# Mutating a minibinder against an Acidianus HEAT repeat protein

The binder covers a broad, mostly helical face of a HEAT repeat domain-containing protein from Acidianus. That surface combines a hydrophobic patch of leucine, valine and tyrosine side chains with a more polar stretch rich in charged residues. The binder is a helical miniprotein of 65 residues. All structures and binding effects here are computed, not measured.

Target sequence: MESRIKEYLQSEDKELKHEAWNYVEAHYKELGKDFIIEMLKFPDTGTRYRAWNFVKKLVEEKFLTVEECKALSPYFLEMLKDNNVVVRALSWYVTLIPLIDIGIIDKEKVVKEYSRYLCEIKEQEYKDVLEEVREELGIKC

Starting binder: MKKLSFREKIHKYPDLFKYLNTGYDADKLSEEENKEAARNFGEAYKLSEAGKDEELEKLLKSIKR

Each trial makes one mutation in the reference, meaning the best design so far, and is judged against it. Mutations always refer to the binder.

## Trial 1: Y45→P

Y45→P is predicted to bind far worse, so the starting design remains the reference. In the binder's fourth helix, Y45 lies against target D128 and V129 and hydrogen-bonds to E132. Proline keeps only the V129 contact, and binder F41 also loses touch with target V94. Proline lacks a backbone NH, so a disturbed helix probably adds to the cost of losing the tyrosine.

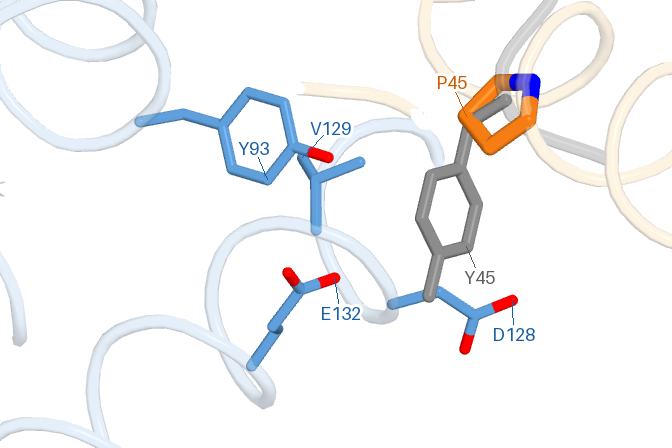
Y45→P near target Y93, D128, V129 and E132, with the old side chain gray, the new one orange and target residues blue. Throughout, dashed lines are the polar contacts of just the one model drawn; the text goes by what most predictions agree on, which may be fewer bonds.

## Trial 2: H11→I

H11→I is predicted to impair binding and is dropped. H11, in the first helix, touches target V94 and P98 and hydrogen-bonds to the V94 backbone. Isoleucine reaches N53 and V94 but gives up P98 and the hydrogen bond. Even beside a hydrophobic patch, an exposed backbone group can make a polar side chain useful, which may be the case here.

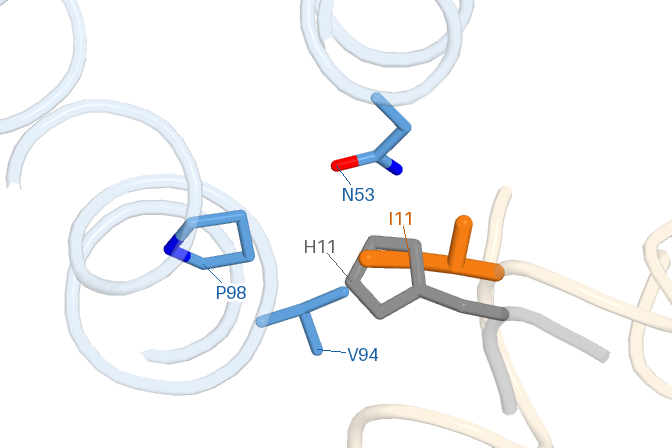
H11→I with target N53, V94 and P98.

## Trial 3: K18→R

K18→R is predicted to improve binding and becomes the reference. Lysine at this second-helix position simply rests against the target's H18. Arginine keeps that contact, hydrogen-bonds to the histidine and forms a salt bridge with target E15. Its guanidinium group can serve several polar partners at once, which plausibly outweighs sitting near the target's positive R50.

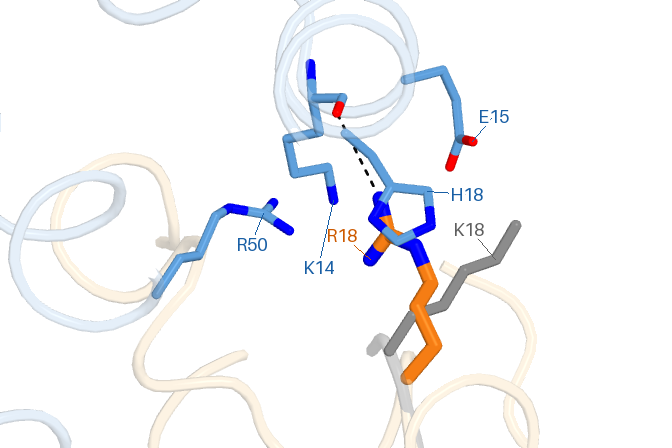
K18→R with target K14, E15, H18 and R50.

## Trial 4: K28→Y

K28→Y is predicted to be neutral, and lysine stays. From the third helix, K28 forms salt bridges with target E12 and D44 but lies close to the like-charged K17. Tyrosine instead lies along S11, E12 and K17 and hydrogen-bonds to D44 and the Q10 backbone. The two sets of interactions appear to be worth about the same.

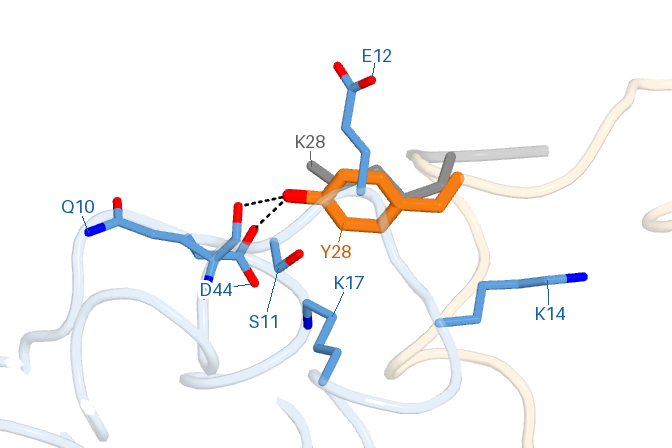
K28→Y with target Q10, S11, E12, K14, K17 and D44.

## Trial 5: D25→E

D25→E is predicted to leave binding about the same and is not kept. In the reference, this third-helix aspartate touches target K14 and pairs with R50, whereas the longer glutamate only grazes K17. Binder G23 gains a backbone hydrogen bond to target G46. Either that compensates, or the aspartate's contacts contribute little.

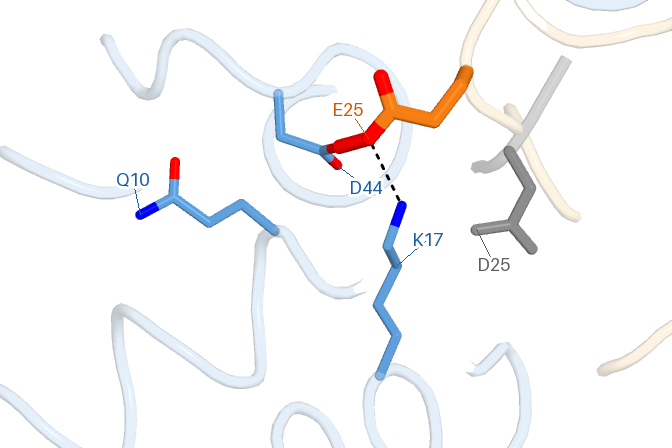
D25→E with target Q10, K17 and D44, the old binder overlaid on the new pose.

## Trial 6: N21→D

N21→D is predicted to be beneficial and joins R18 in the new reference. In the loop between the binder's second and third helices, N21 touches and hydrogen-bonds to target Y49. Aspartate preserves both interactions and adds a salt bridge and a backbone hydrogen bond with R50. The likely advantage is a negative charge beside that arginine with almost no change in shape. Binder R18 also shifts partners, now engaging target N22 and E25.

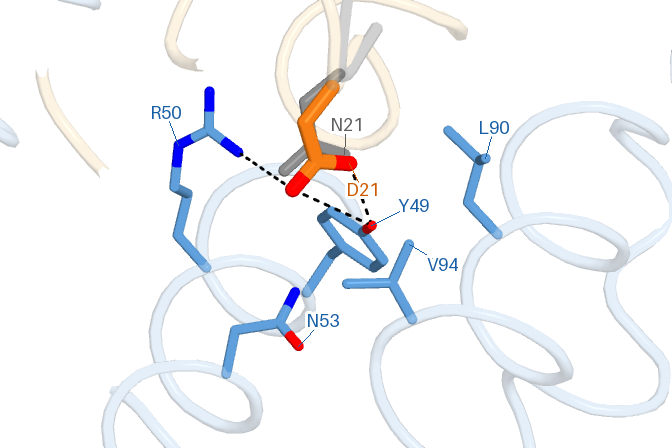
N21→D with target Y49, R50, N53, L90 and V94.

## Trial 7: F41→N

With F41→N, the design is predicted to bind worse, so the reference stands. F41 projects from the fourth helix into the hydrophobic patch formed by target L90, Y93, V94, Y126 and V129. Asparagine reaches only Y126. A small polar side chain presumably leaves this greasy surface poorly covered.

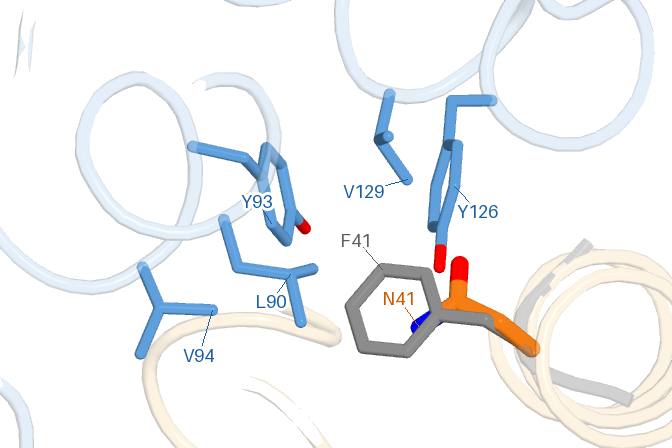
F41→N with target L90, Y93, V94, Y126 and V129.

## Trial 8: A26→T

A26→T is predicted to be deleterious and is set aside. In the third helix, A26 sits against target V86 and makes a backbone hydrogen bond with N84. Threonine loses both and only brushes K17, T45 and N84. Its branched side chain may be too bulky for this close approach, and it is also less comfortable in a helix than alanine.

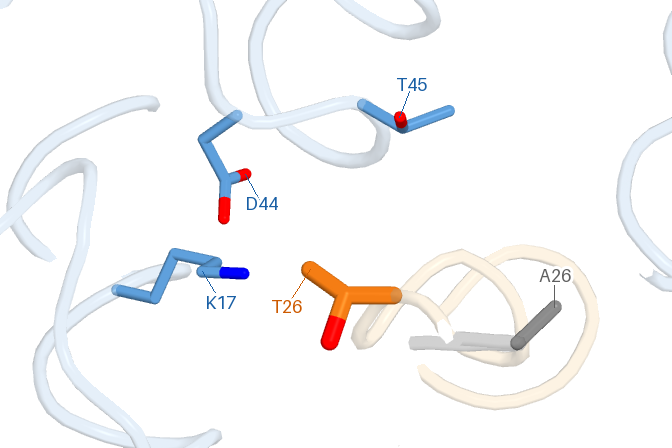
A26→T with target K17, D44 and T45, the old binder superposed on the new pose.

## Trial 9: D27→E

D27→E is predicted to make no real difference, so aspartate remains. D27, also in the third helix, has only glancing contact with target T45 and N84. Glutamate reaches far enough to touch and hydrogen-bond to T45, but brings its negative charge near target D82. The gain and the repulsion may cancel.

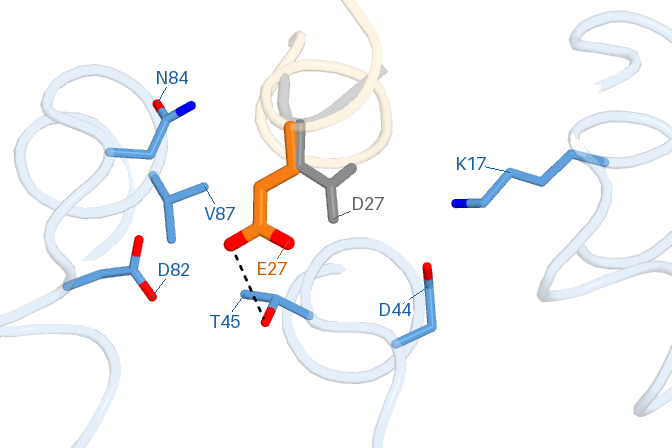
D27→E with target K17, D44, T45, D82, N84 and V87.

## Trial 10: K35→I

K35→I is predicted to be neutral and is not carried forward. Lysine and isoleucine alike only skim target E125 from the fourth helix. Although lysine and glutamate have opposite charges, they form no salt bridge here, so there seems to be little to lose.

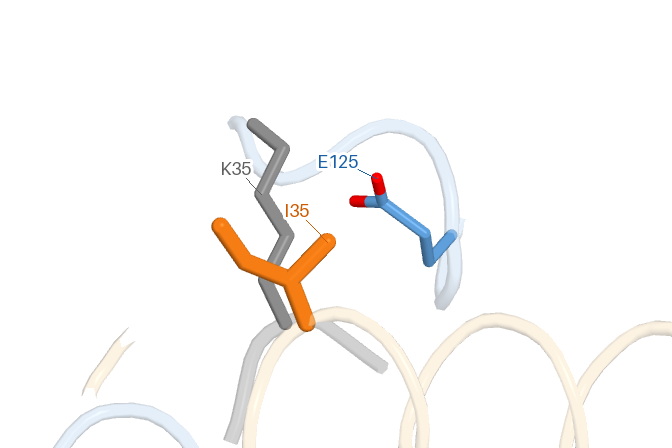
K35→I beside target E125.

## Trial 11: R18→L

R18→L is predicted to impair binding, and arginine is retained. In the current reference, R18 hydrogen-bonds to target N22, pairs with E25 and has a backbone hydrogen bond with R50. Leucine merely leans on target H18, and binder D21 loses its bonds to R50 as well. A nonpolar side chain seems poorly matched to this network of polar groups.

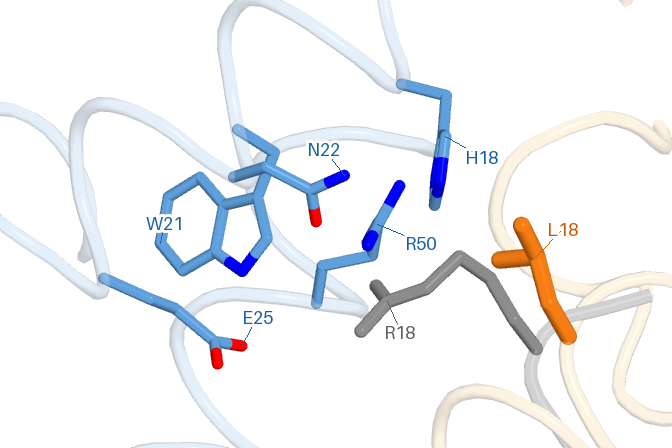
R18→L with target H18, W21, N22, E25 and R50.

## Trial 12: F41→T

F41→T is predicted to bind much worse and is discarded. Like asparagine, threonine keeps only target Y126 from the patch that phenylalanine covers. Binder F6 picks up V129, as it does in the asparagine variant, without rescuing the design. Both results point to a need for hydrophobic bulk at position 41. The local contacts do not explain why threonine costs more, though its weak helix preference might contribute.

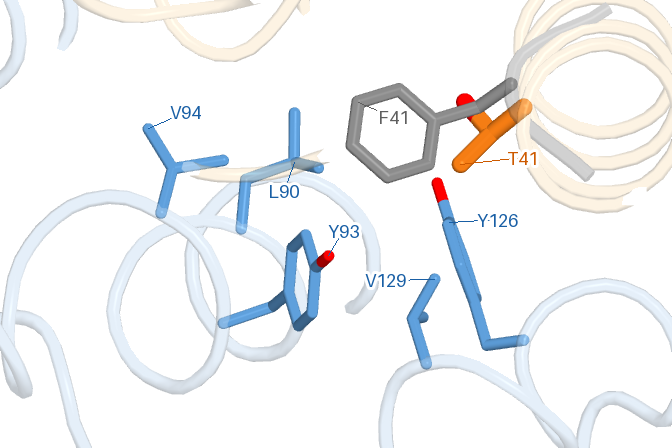
F41→T with target L90, Y93, V94, Y126 and V129.

## Trial 13: D21→S

D21→S is predicted to be deleterious, leaving the reference unchanged. Aspartate engages both target Y49 and R50, while serine makes only faint contact with Y49 and L90. Being shorter and uncharged, serine probably cannot reach the tyrosine well, and it has no way to form the salt bridge.

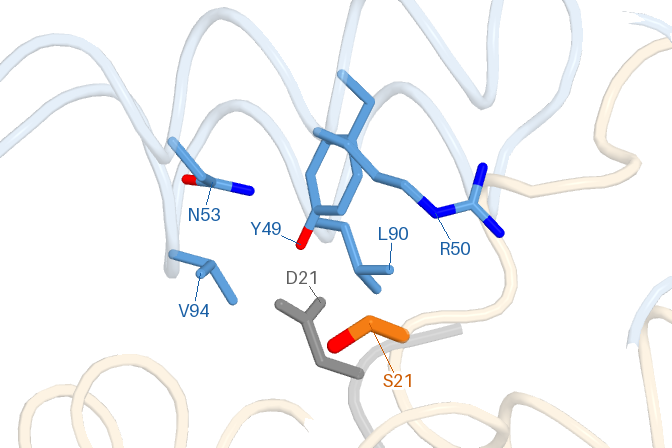
D21→S with target Y49, R50, N53, L90 and V94.

## Trial 14: D25→I

For D25→I, binding is predicted to be essentially unchanged, and aspartate stays. D25 now touches target K14 and H18 and hydrogen-bonds to the latter. Isoleucine trades this for nonpolar contact with K17 and H18. Together with the glutamate result, this suggests that position 25 needs neither a particular shape nor a negative charge.

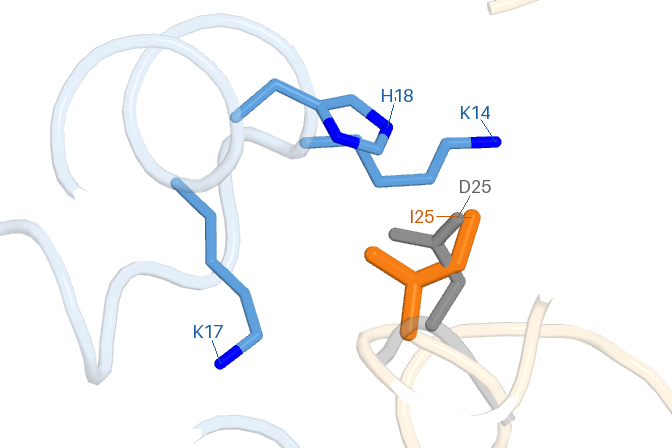
D25→I with target K14, K17 and H18.

## Trial 15: D21→E

D21→E is predicted to bind worse and is not adopted. Glutamate still touches and hydrogen-bonds to target Y49, but loses both the salt bridge and the backbone hydrogen bond with R50. Binder Y24 also gives up its contact with target T47. The charge is the same, so the extra methylene probably spoils the geometry. Of the residues tried here, only aspartate engages Y49 and R50 together.

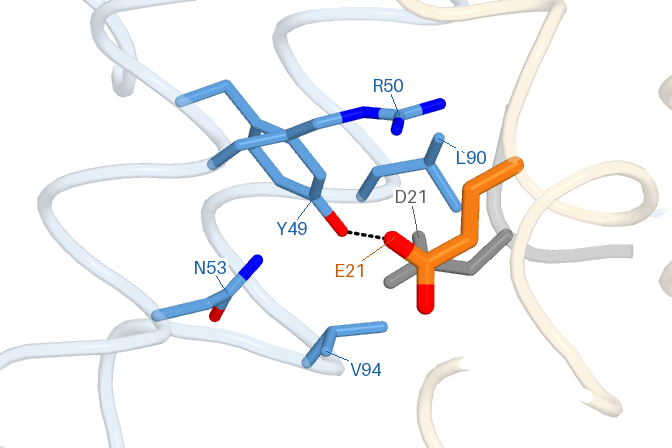
D21→E with target Y49, R50, N53, L90 and V94.

## Trial 16: K35→Q

K35→Q is predicted to have no appreciable effect, so lysine is kept. Its marginal contact with target E125 disappears, and glutamine finds no consistent partner. As with isoleucine, the result fits a position on the fringe of the interface.

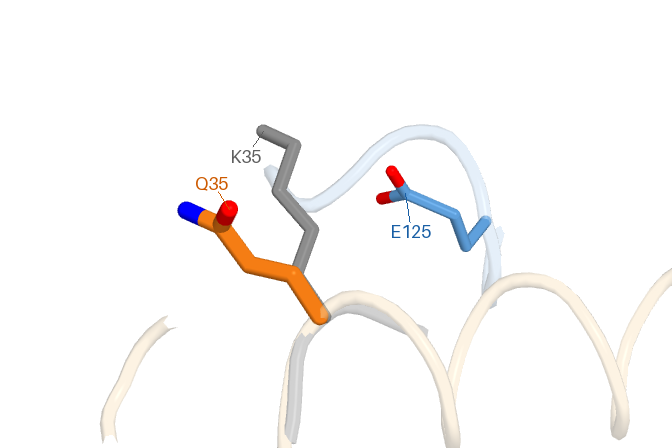
K35→Q beside target E125.

## Trial 17: F6→Y

F6→Y is predicted to impair binding severely and is dropped. F6, in the first helix, rests against target Y93, and tyrosine keeps this contact while adding V129. The losses lie elsewhere: binder R7 no longer pairs with target E132, and binder D21 loses hydrogen bonds to Y49 and R50. The added hydroxyl may be hard to accommodate and so shift the binder, but the local contacts do not explain so large a penalty.

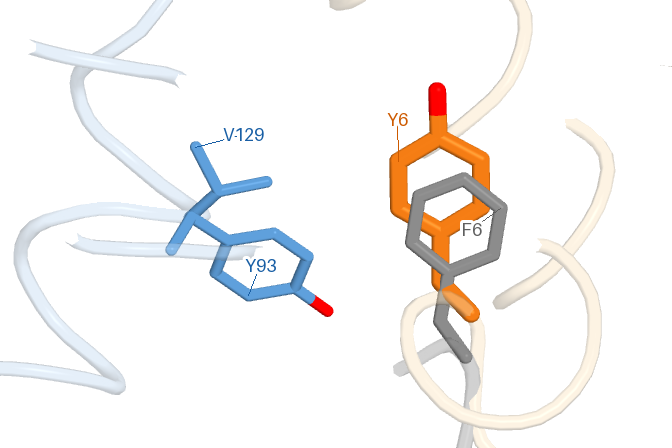
F6→Y with target Y93 and V129.

## Trial 18: Y24→F

Y24→F is predicted to be neutral, and tyrosine remains. This third-helix ring nestles among target K17, H18, W21, G46, T47 and R50. Phenylalanine keeps all those neighbors and loses the side-chain hydrogen bond to the K17 backbone, so the hydroxyl appears dispensable. The salt bridge between binder D21 and target R50 also disappears, a caution against crediting any one modelled contact too heavily.

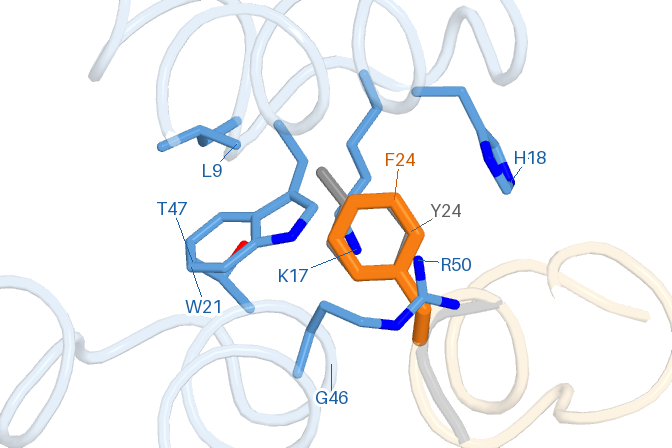
Y24→F with target L9, K17, H18, W21, G46, T47 and R50.

## Trial 19: R18→Y

R18→Y is predicted to bind worse, so arginine stays. Tyrosine lies against target H18 and R50 and keeps the backbone hydrogen bond with R50, but loses arginine's links to N22 and E25. With the lysine and leucine results, this suggests that neither bulk nor positive charge alone matches arginine's combination of reach, charge and hydrogen bonding.

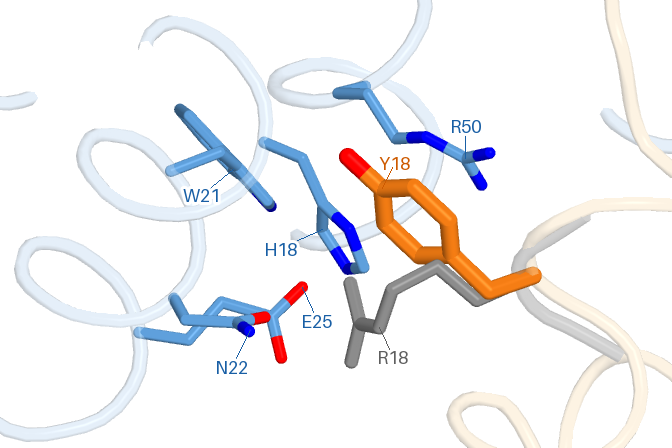
R18→Y with target H18, W21, N22, E25 and R50.

## The resulting design

The best design carries K18→R and N21→D. It is predicted to bind far better than the starting binder, and its interface is modelled with confidence.

Final binder: MKKLSFREKIHKYPDLFRYLDTGYDADKLSEEENKEAARNFGEAYKLSEAGKDEELEKLLKSIKR

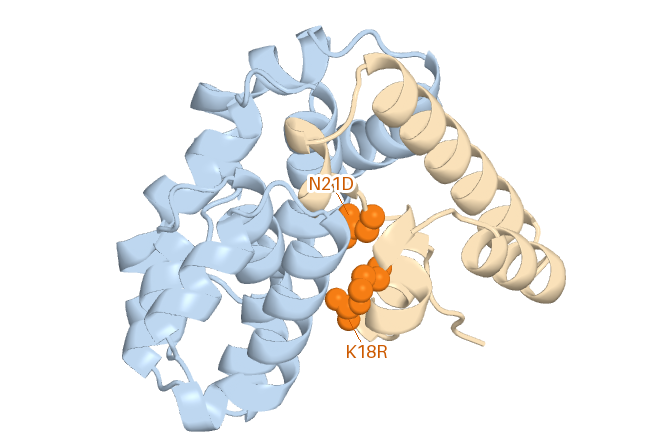
The whole final complex, with the target pale blue, the binder pale orange and the side chains that differ from the start as orange spheres.

## What this target wants from a binder

On the hydrophobic patch around target L90, Y93, V94, Y126 and V129, the predictions favor a large nonpolar side chain at binder position 41, with phenylalanine well ahead of small polar residues. Around that patch they favor phenylalanine over tyrosine at 6, histidine over isoleucine at 11, and tyrosine over proline at 45. Binder R7 and I10 also contact this region, but their contribution is untested.

On the polar side, the predictions favor arginine at binder position 18, within reach of target N22 and E25, and aspartate at 21, facing target Y49 and R50. Either tyrosine or phenylalanine serves at 24, while 26 does better with alanine than threonine. Binder positions 25, 27, 28 and 35 tolerate the substitutions tried, with no predicted gain.

The changes to avoid are those predicted to weaken binding: shrinking F41, putting proline at 45, adding a hydroxyl to F6, enlarging A26, making H11 nonpolar, replacing R18 with an uncharged residue, or swapping D21 for a shorter or longer side chain, even one with the same charge.